# Shaping a nanobody against Vibrio TusB

Let us start with a phenylalanine. It sat on a strand of our target, the Vibrio protein TusB, and offered an aromatic surface amid polar loops and a neighbouring helix.

The target sequence: MLHIIQSQQAIKKALFYIVSSDTILLIEDGVYCASQNHEFYQMVSGKNVFALAEDIDARGLRPYTGNDICCIDYSGFVDLTAKNIASMTWV

The starting nanobody: QVQLQESGGGLVQPGGSLRLSCAASGFTFDIRYMRWYRQAPGEEREFVAFIDRSGGEINYADSVKGRFTISRDNGKNTLYLQMNSLKPEDTAVYFCVAYDAPLIPSWGQGTQVTVSS

Structure prediction before any mutation:
């Protein structure tokens, strides 16, 4: 399942439902969780985690983004959401 | 249907080198994000390296940076991991992972790397 995390606090709720085979996509303010200096980074580190590059860049987070966080561009995100696939969005 | 097969593992002395390959079939390889993970006995899987669809963005775990190189050949549908300056701590089963839309992981079966004198 794909879990879309739109805010920093949303990861706390989502963790109760994320299993090891699931994928995490950080978007909007959720991308702060990608920063290795952020308190919530440990909640996503080591998982199948991606972040939207445009949201990372808009917040100046590139230098702080953990090496295990894979940034994807907006076209990659649109392609993913255009498919009729099970996802859950956490606000 | 994605199929991934790792190869190139084996026994090597400390300081040696190995090149892992991950052959992909049954899909369009060039639209996939790819990762290498490793897992030592009794431990959780550990991120090793990431490469985007075109090879333009590449990331490594701090423990392998400067020693390992991830690459891909989209013409051959193959992902590579060049491992230099190998240490006993690198001993693990190495897995390649391909991410389909919507970022659903498909895993290979793994290849054993053992670094021992």
């Amino acid at each position: 399942m794909l879990h879309i995390i739109q805010s920093q606090q949303a990861i706390k709720k989502a963790l109760f439902y994320i299993v090891s085979s699931d994928t995490i996509l950080l978007i909007e303010d959720g991308v702060y969780c990608a920063s290795q200096n952020h308190e919530f980074y440990q909640m996503v580190s080591g998982k199948n985690v991606f972040a939207l590059a445009e949201d990372i860049d808009a917040r100046g987070l590139r230098p702080y983004t953990g090496n295990d966080i894979c940034c994807i561009d907006y076209s990659g995100f649109v392609d993913l959401t255009a498919k009729n696939i099970a996802s859950m969005t956490w606000v | 249907q994605v199929q991934l097969q790792e190869s190139g593992g084996g026994l090597v002395q400390p300081g040696g080198s190995l090149r892992l390959s991950c052959a992909a079939s049954g899909f369009t390889f060039d639209i996939r994000y790819m990762r290498w993970y490793r897992q030592a006995p009794g431990e959780e899987r550990e991120f090793v390296a990431f490469i985007d669809r075109s090879g333009g963005e590449i990331n490594y775990a701090d423990s392998v940076k400067g020693r390992f190189t991830i690459s891909r050949d989209n013409g051959k549908n193959t992902l590579y991991l060049q491992m230099n300056s190998l240490k006993p701590e690198d001993t693990a089963v190495y897995f390649c992972v391909a991410y389909d839309a919507p970022l659903i992981p498909s895993w290979g079966q793994g290849t054993q790397v053992t670094v021992s004198s």

Every structure and outcome here was computed by a model, and none was measured in an experiment. Residues were numbered sequentially along each chain, without an antibody numbering scheme.

Our phenylalanine was target F50, and at the outset binder Y33, Y99 and L103 rested against it. The binder had an F50 of its own, in CDR2. Each step mutated the best design so far, the parent, and was compared with it.

## 1. Positions 53 and 55

We began in CDR2, with R to L at position 53 and G to T at position 55. R53 had formed a salt bridge with target D73, while G55 had no lasting contact.

The modelled interface improved, and this design became the parent. Neither new residue touched the target consistently, so the salt bridge was apparently dispensable, but the contacts did not explain the gain.

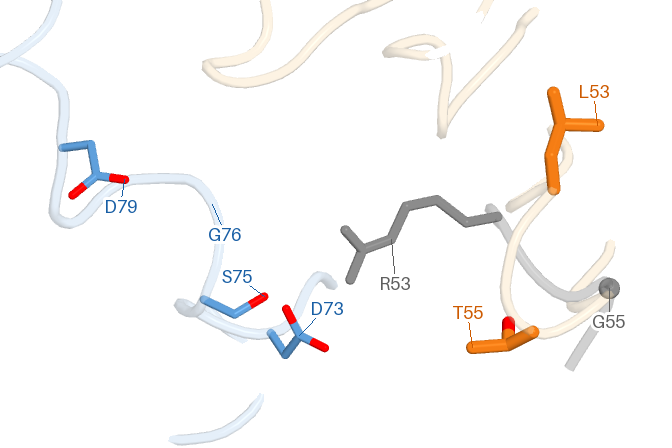
R to L at position 53 and G to T at position 55 near target D73, S75, G76 and D79, with old side chains gray, new ones orange and target residues blue. Here and below, any dashes link polar atoms that lie close in one sampled model; a bond that most other predictions lack is treated as absent in the text.

## 2. Positions 32, 33 and 103

Next came R to I at position 32 and Y to D at position 33 in CDR1, with L to G at position 103 in CDR3. R32 had paired with target D73, and Y33 had lain against target F50, C70 and I72. L103 had touched target F50 and made a backbone hydrogen bond to T23.

Together they were predicted to be very harmful, and the model could not place the variant reliably. Stripping hydrophobic cover from target F50 was a plausible cause, though no single mutation could be blamed.

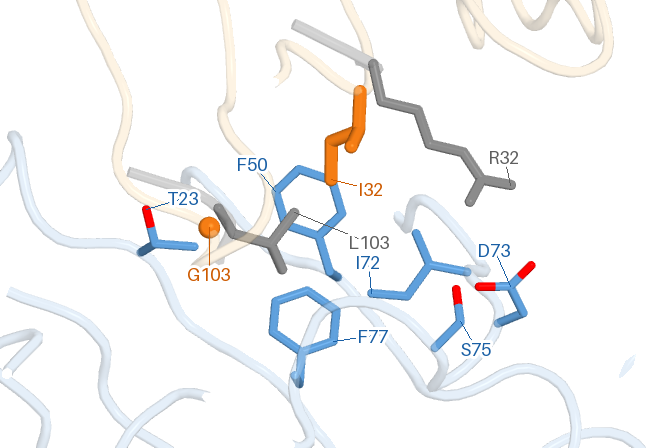
L to G at position 103 and R to I at position 32, overlaid on the parent's pose near target T23, F50, I72 and D73.

## 3. Position 34

This step was M to E at position 34, a CDR1 residue with no stable target contact.

It was predicted to be harmless but no help, so the parent stayed. E34 also stayed clear of the target, although framework R45 now touched target S20. This position usually faces a nanobody's core, where a charge could carry an unseen folding cost.

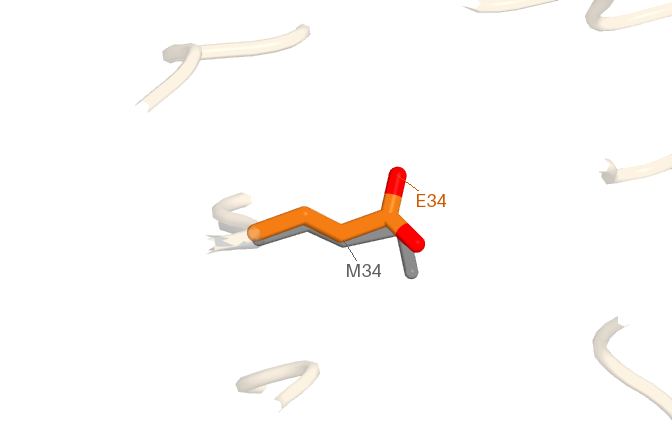
M to E at position 34, with no target residue close enough to draw.

## 4. Position 33

Now consider Y to H at position 33 alone. The tyrosine had spanned target F50, C70 and I72.

The modelled interface held about level, and the parent was retained. H33 kept only the contact with target F50, while binder F50 picked up target I69. A smaller ring seemed enough here, perhaps because it still covered the target's phenylalanine.

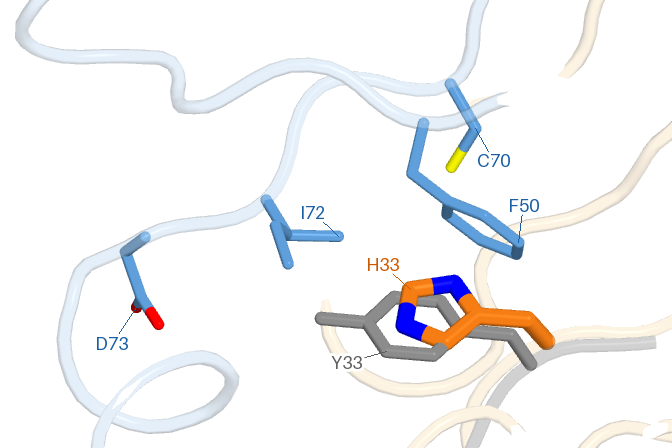
Y to H at position 33 beside target F50, C70, I72 and D73.

## 5. Positions 35 and 102

Here R to T at position 35 in CDR1 accompanied P to V at position 102 in CDR3. R35 had hydrogen-bonded to the backbone of target V49 and D68, and P102 had leaned on target I85.

The pair was expected to reduce affinity sharply, and no trustworthy pose emerged. Threonine was probably too short to reach those backbone groups, but this step could not separate the mutations.

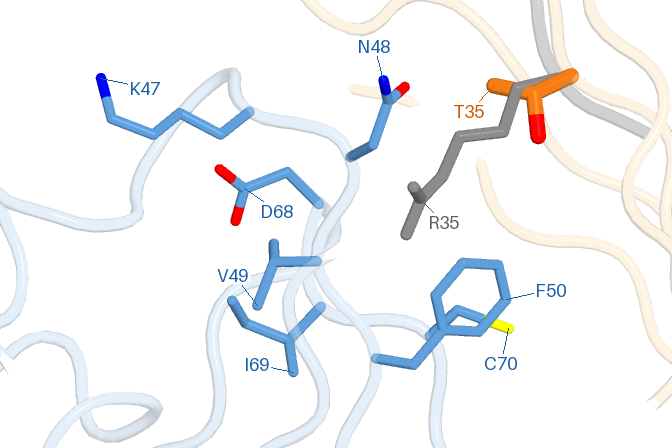
R to T at position 35, overlaid on the parent's pose near target N48, V49, F50 and D68.

## 6. Position 102

P to L at position 102 came by itself, again replacing the proline that touched target I85.

This mutation was expected to enhance affinity and was carried forward. L102 kept I85 and reached L80 and K83 on the target's helix. Binder L103 also gained target L25, and binder F50 gained I69. Leucine likely covered more of the nonpolar patch formed by L80, I85 and the hydrocarbon stem of K83.

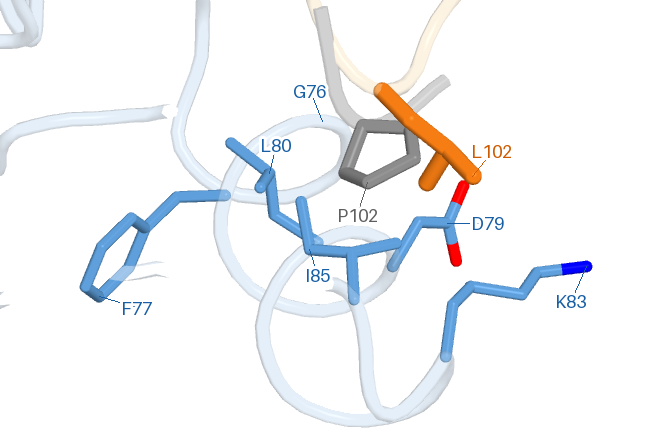
P to L at position 102 among target L80, K83 and I85.

## 7. Positions 50 and 101

The binder then received F to Q at position 50 in CDR2 and A to V at position 101 in CDR3. Its F50 had rested on target D68, I69 and C70, while A101 had only grazed target G76 and L80.

The modelled interface deteriorated badly, leaving the binder's placement uncertain. Glutamine may have been a poor substitute for a flat, nonpolar ring, or valine may have crowded the helix.

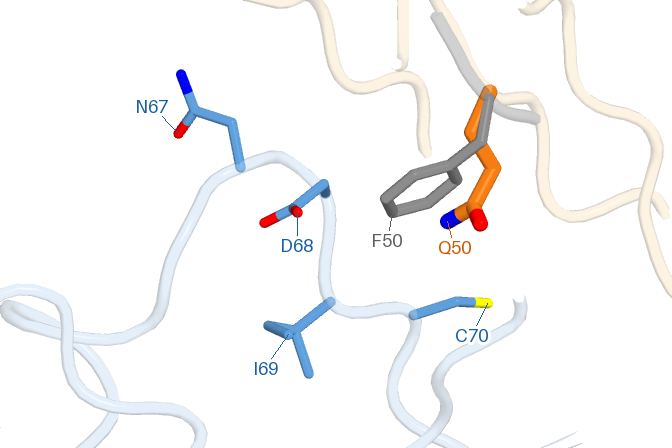
F to Q at binder position 50, overlaid on the parent's pose near target N67, D68, I69 and C70.

## 8. Positions 33 and 35

Two methionines entered CDR1: Y to M at position 33 and R to M at position 35. The tyrosine had covered target F50, C70 and I72, and the arginine had bonded to the backbone of V49 and D68.

The prediction was severe harm, with no dependable pose. Methionine offered length but no hydrogen-bond donor to replace arginine's, which may have mattered alongside the lost ring.

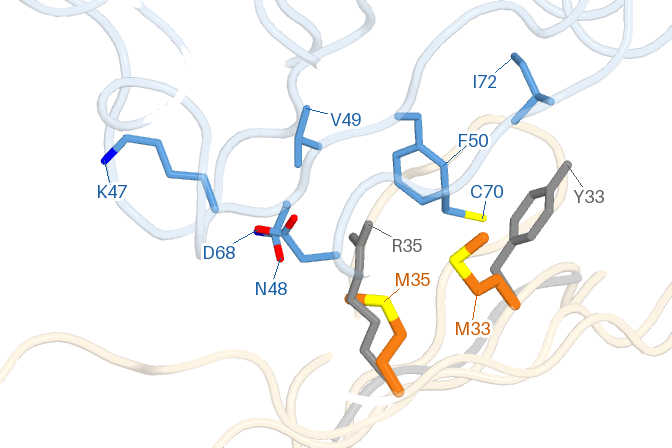
Y to M at position 33 and R to M at position 35, overlaid on the parent's pose near target V49, F50, D68 and I72.

## 9. Positions 33, 35 and 50

This step combined Y to K at position 33, R to P at position 35 and F to H at position 50. Between them, the old residues had engaged target V49, F50, D68, I69, C70 and I72.

Expected affinity fell steeply, and the model settled on no convincing arrangement. Any of the three could have contributed: lysine brought charge to a nonpolar patch, proline could distort the binder's strand, and histidine made a packing ring more polar.

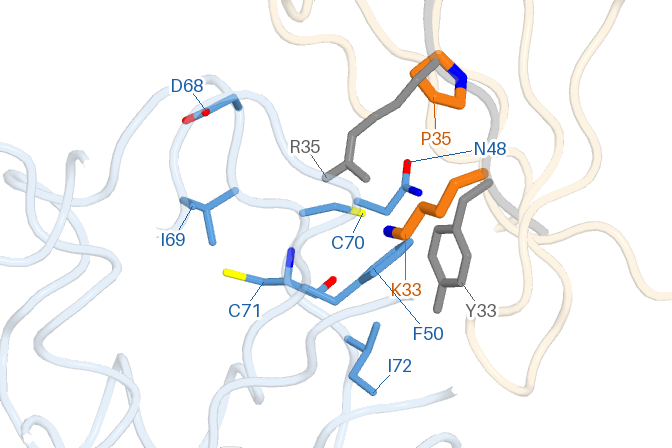
Y to K at position 33 and R to P at position 35, overlaid on the parent's pose near target F50, D68, C70 and I72.

## 10. Position 35

What about R to Y at position 35 alone? It replaced the side chain that bonded to the backbone of target V49 and D68.

That single mutation was predicted to be highly harmful, and the pose became unreliable. Arginine's flexible chain ends in a group that can donate hydrogen bonds to several carbonyls at once. A rigid ring with one hydroxyl presumably could not do the same.

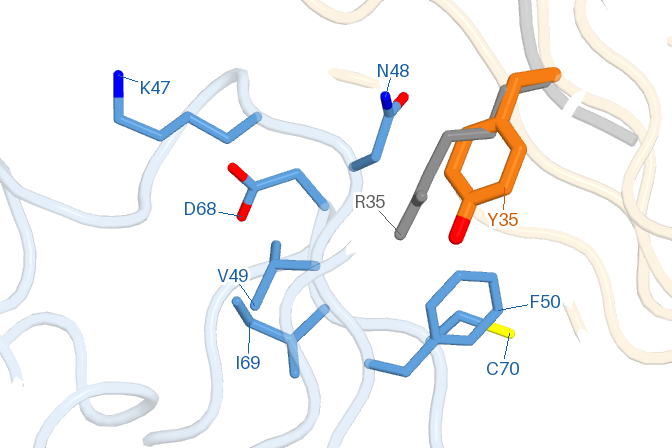
R to Y at position 35, overlaid on the parent's pose near target K47, V49, F50 and D68.

## 11. Position 35

R to H at position 35 put a different ring in place of the same link to target V49 and D68.

The modelled interface deteriorated drastically, without a credible pose. Histidine can donate hydrogen bonds, but it is shorter and mostly uncharged. The site seemed to need arginine's reach, geometry and perhaps charge together.

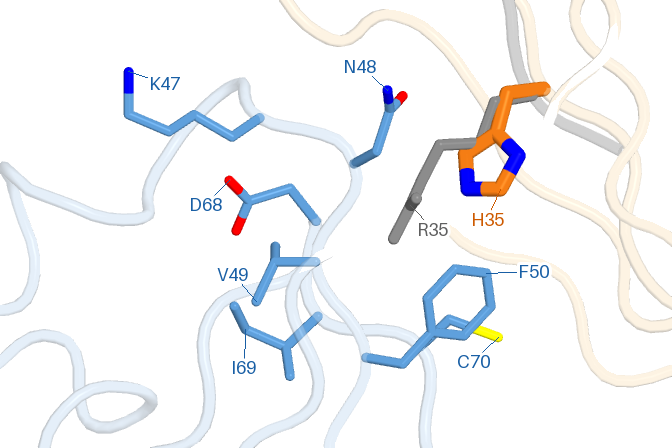
R to H at position 35, overlaid on the parent's pose near target N48, V49, D68 and C70.

## 12. Positions 35, 50 and 59

R to Y at position 35 returned, with F to S at position 50 and N to S at position 59 in CDR2. R35 had held the target's V49 and D68 backbone, binder F50 had covered D68 through C70, and N59 had brushed N67.

A large loss of affinity was predicted, and the binder could not be positioned with confidence. The tyrosine alone had done as much, so we learned only that the serines did not rescue it.

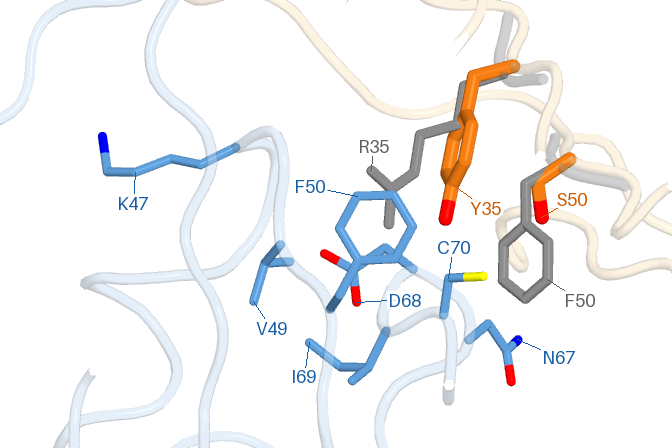
R to Y at position 35 and F to S at position 50, overlaid on the parent's pose near target V49, D68, I69 and C70.

## 13. Position 52

Also in CDR2 was D to T at position 52, where the aspartate had lightly touched target C71.

The mutation was predicted to be helpful, giving us a new parent. T52 skimmed both C70 and C71. Elsewhere, binder R35 added a hydrogen bond to the backbone of target K47, and L103 reached target L2. A neutral side chain perhaps sat more comfortably by the cysteines than a carboxylate, which is costly to shield from water.

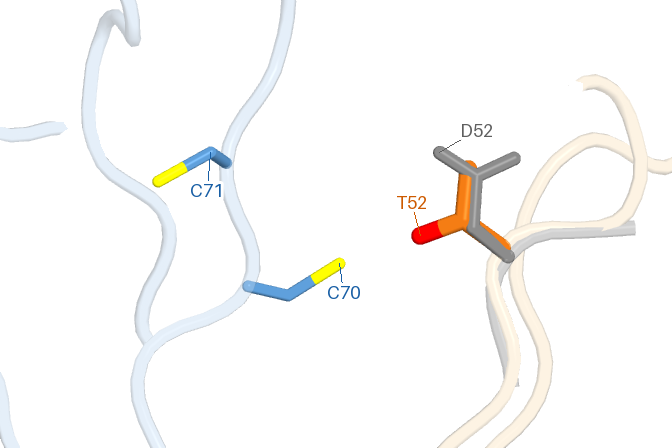
D to T at position 52 beside target C70 and C71.

## 14. Positions 52, 57 and 59

CDR2 next took T to S at position 52, E to Q at position 57 and N to G at position 59. T52 had grazed target C70 and C71, E57 had just reached R62, and N59 had packed against N67.

The modelled interface deteriorated, so the parent stood. S52 kept its light contacts, and Q57 gained a hydrogen bond to the C71 backbone. However, G59 made only faint contact with N67, and binder R35 lost its bond to target K47. Thinner packing or the missing charge near R62 may have outweighed the new bond.

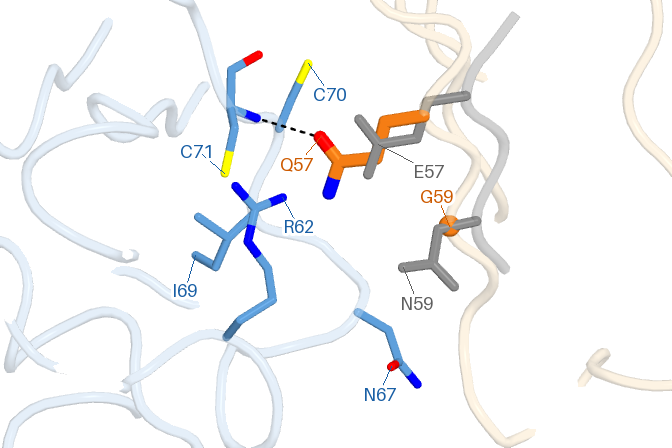
E to Q at position 57 and N to G at position 59 near target R62, N67, C70 and C71.

## 15. Positions 29, 99 and 102

F to D at position 29 in CDR1 joined Y to F at position 99 and L to V at position 102 in CDR3. F29 had no persistent target contact. Y99 had packed against target N48 and F50 and hydrogen-bonded to N48, while L102 had touched K83 and I85.

The combination was expected to enhance affinity and became the parent. D29 made no regular contact, and F99 and V102 kept their predecessors' packing. The hydrogen bond from position 99 disappeared, and binder R35 lost its bond to target K47, so neither seemed essential. The contacts left the gain unexplained, though valine's tolerability here pointed to the loss of R35 as the likelier trouble in step 5.

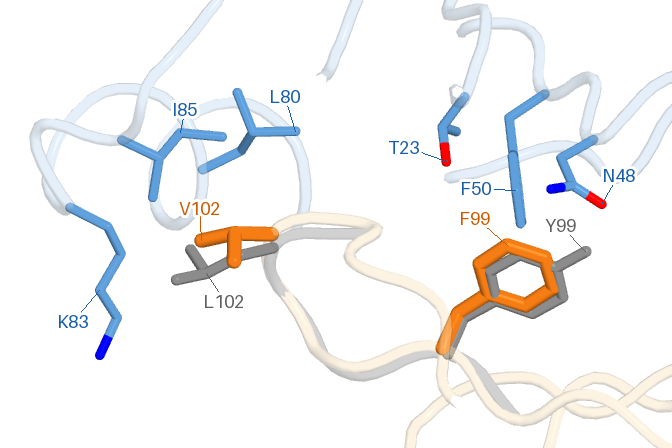
Y to F at position 99 and L to V at position 102 near target N48, F50, K83 and I85.

## 16. Position 105

We turned to P to T at position 105 in CDR3, where proline had lightly contacted target S21, T23 and N48.

Predicted affinity dropped sharply, and the mutation was discarded. T105 formed a hydrogen bond to target T23, but binder L103 lost both its backbone bond to T23 and its packing on L80. The rigid proline had probably held the loop in a shape that presented L103 well.

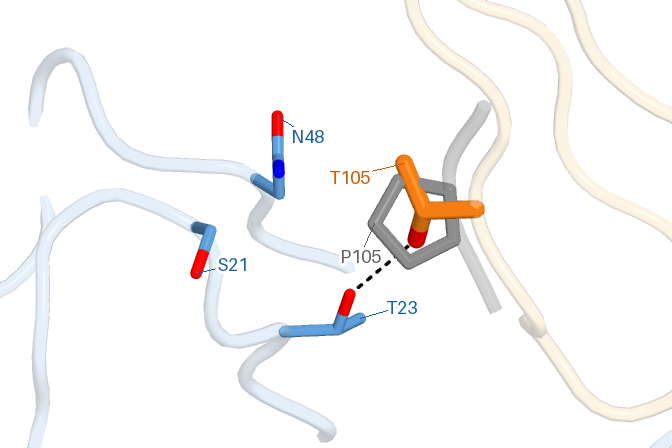
P to T at position 105 beside target S21, T23 and N48.

## What the target asked for

The best design came from step 15, and its confidently modelled interface was far better than the starting one. It carried D29, T52, L53, T55, F99 and V102.

The final sequence: QVQLQESGGGLVQPGGSLRLSCAASGFTDDIRYMRWYRQAPGEEREFVAFITLSTGEINYADSVKGRFTISRDNGKNTLYLQMNSLKPEDTAVYFCVAFDAVLIPSWGQGTQVTVSS

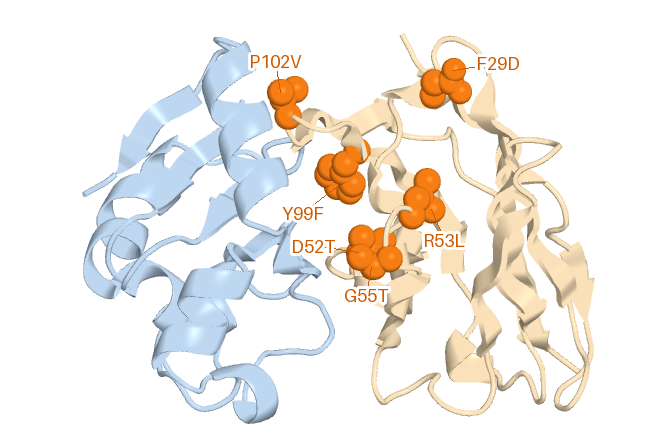
The final complex, with the target pale blue, the binder pale orange and side chains that differ from the start as orange spheres.

Above all, the predictions favored arginine at binder position 35, bonded to the backbone of target V49 and D68. Every variant lacking it fared far worse.

They also favored nonpolar cover around target F50: a ring at position 33, where histidine matched tyrosine, a ring at 99, and leucine at 103. In the final model, binder L103 also reached target L2, T23, L25 and L80, with P105 likely supporting it. Leucine or valine suited position 102 beside target K83 and I85, and neutral threonine suited position 52 beside the cysteines.

Binder F50 covered target D68 through C70 and looked worth keeping, though it was never mutated alone. Around the edge, binder F47, N59, Y60 and D62 engaged the target's N67 loop, while Y37 bonded to target K47 and N48, and R45 to S20.

The predictions argued against replacing R35, removing the proline at 105, or trading established packing for an extra hydrogen bond. Both steps 14 and 16 gained such a bond and still lowered the expected affinity.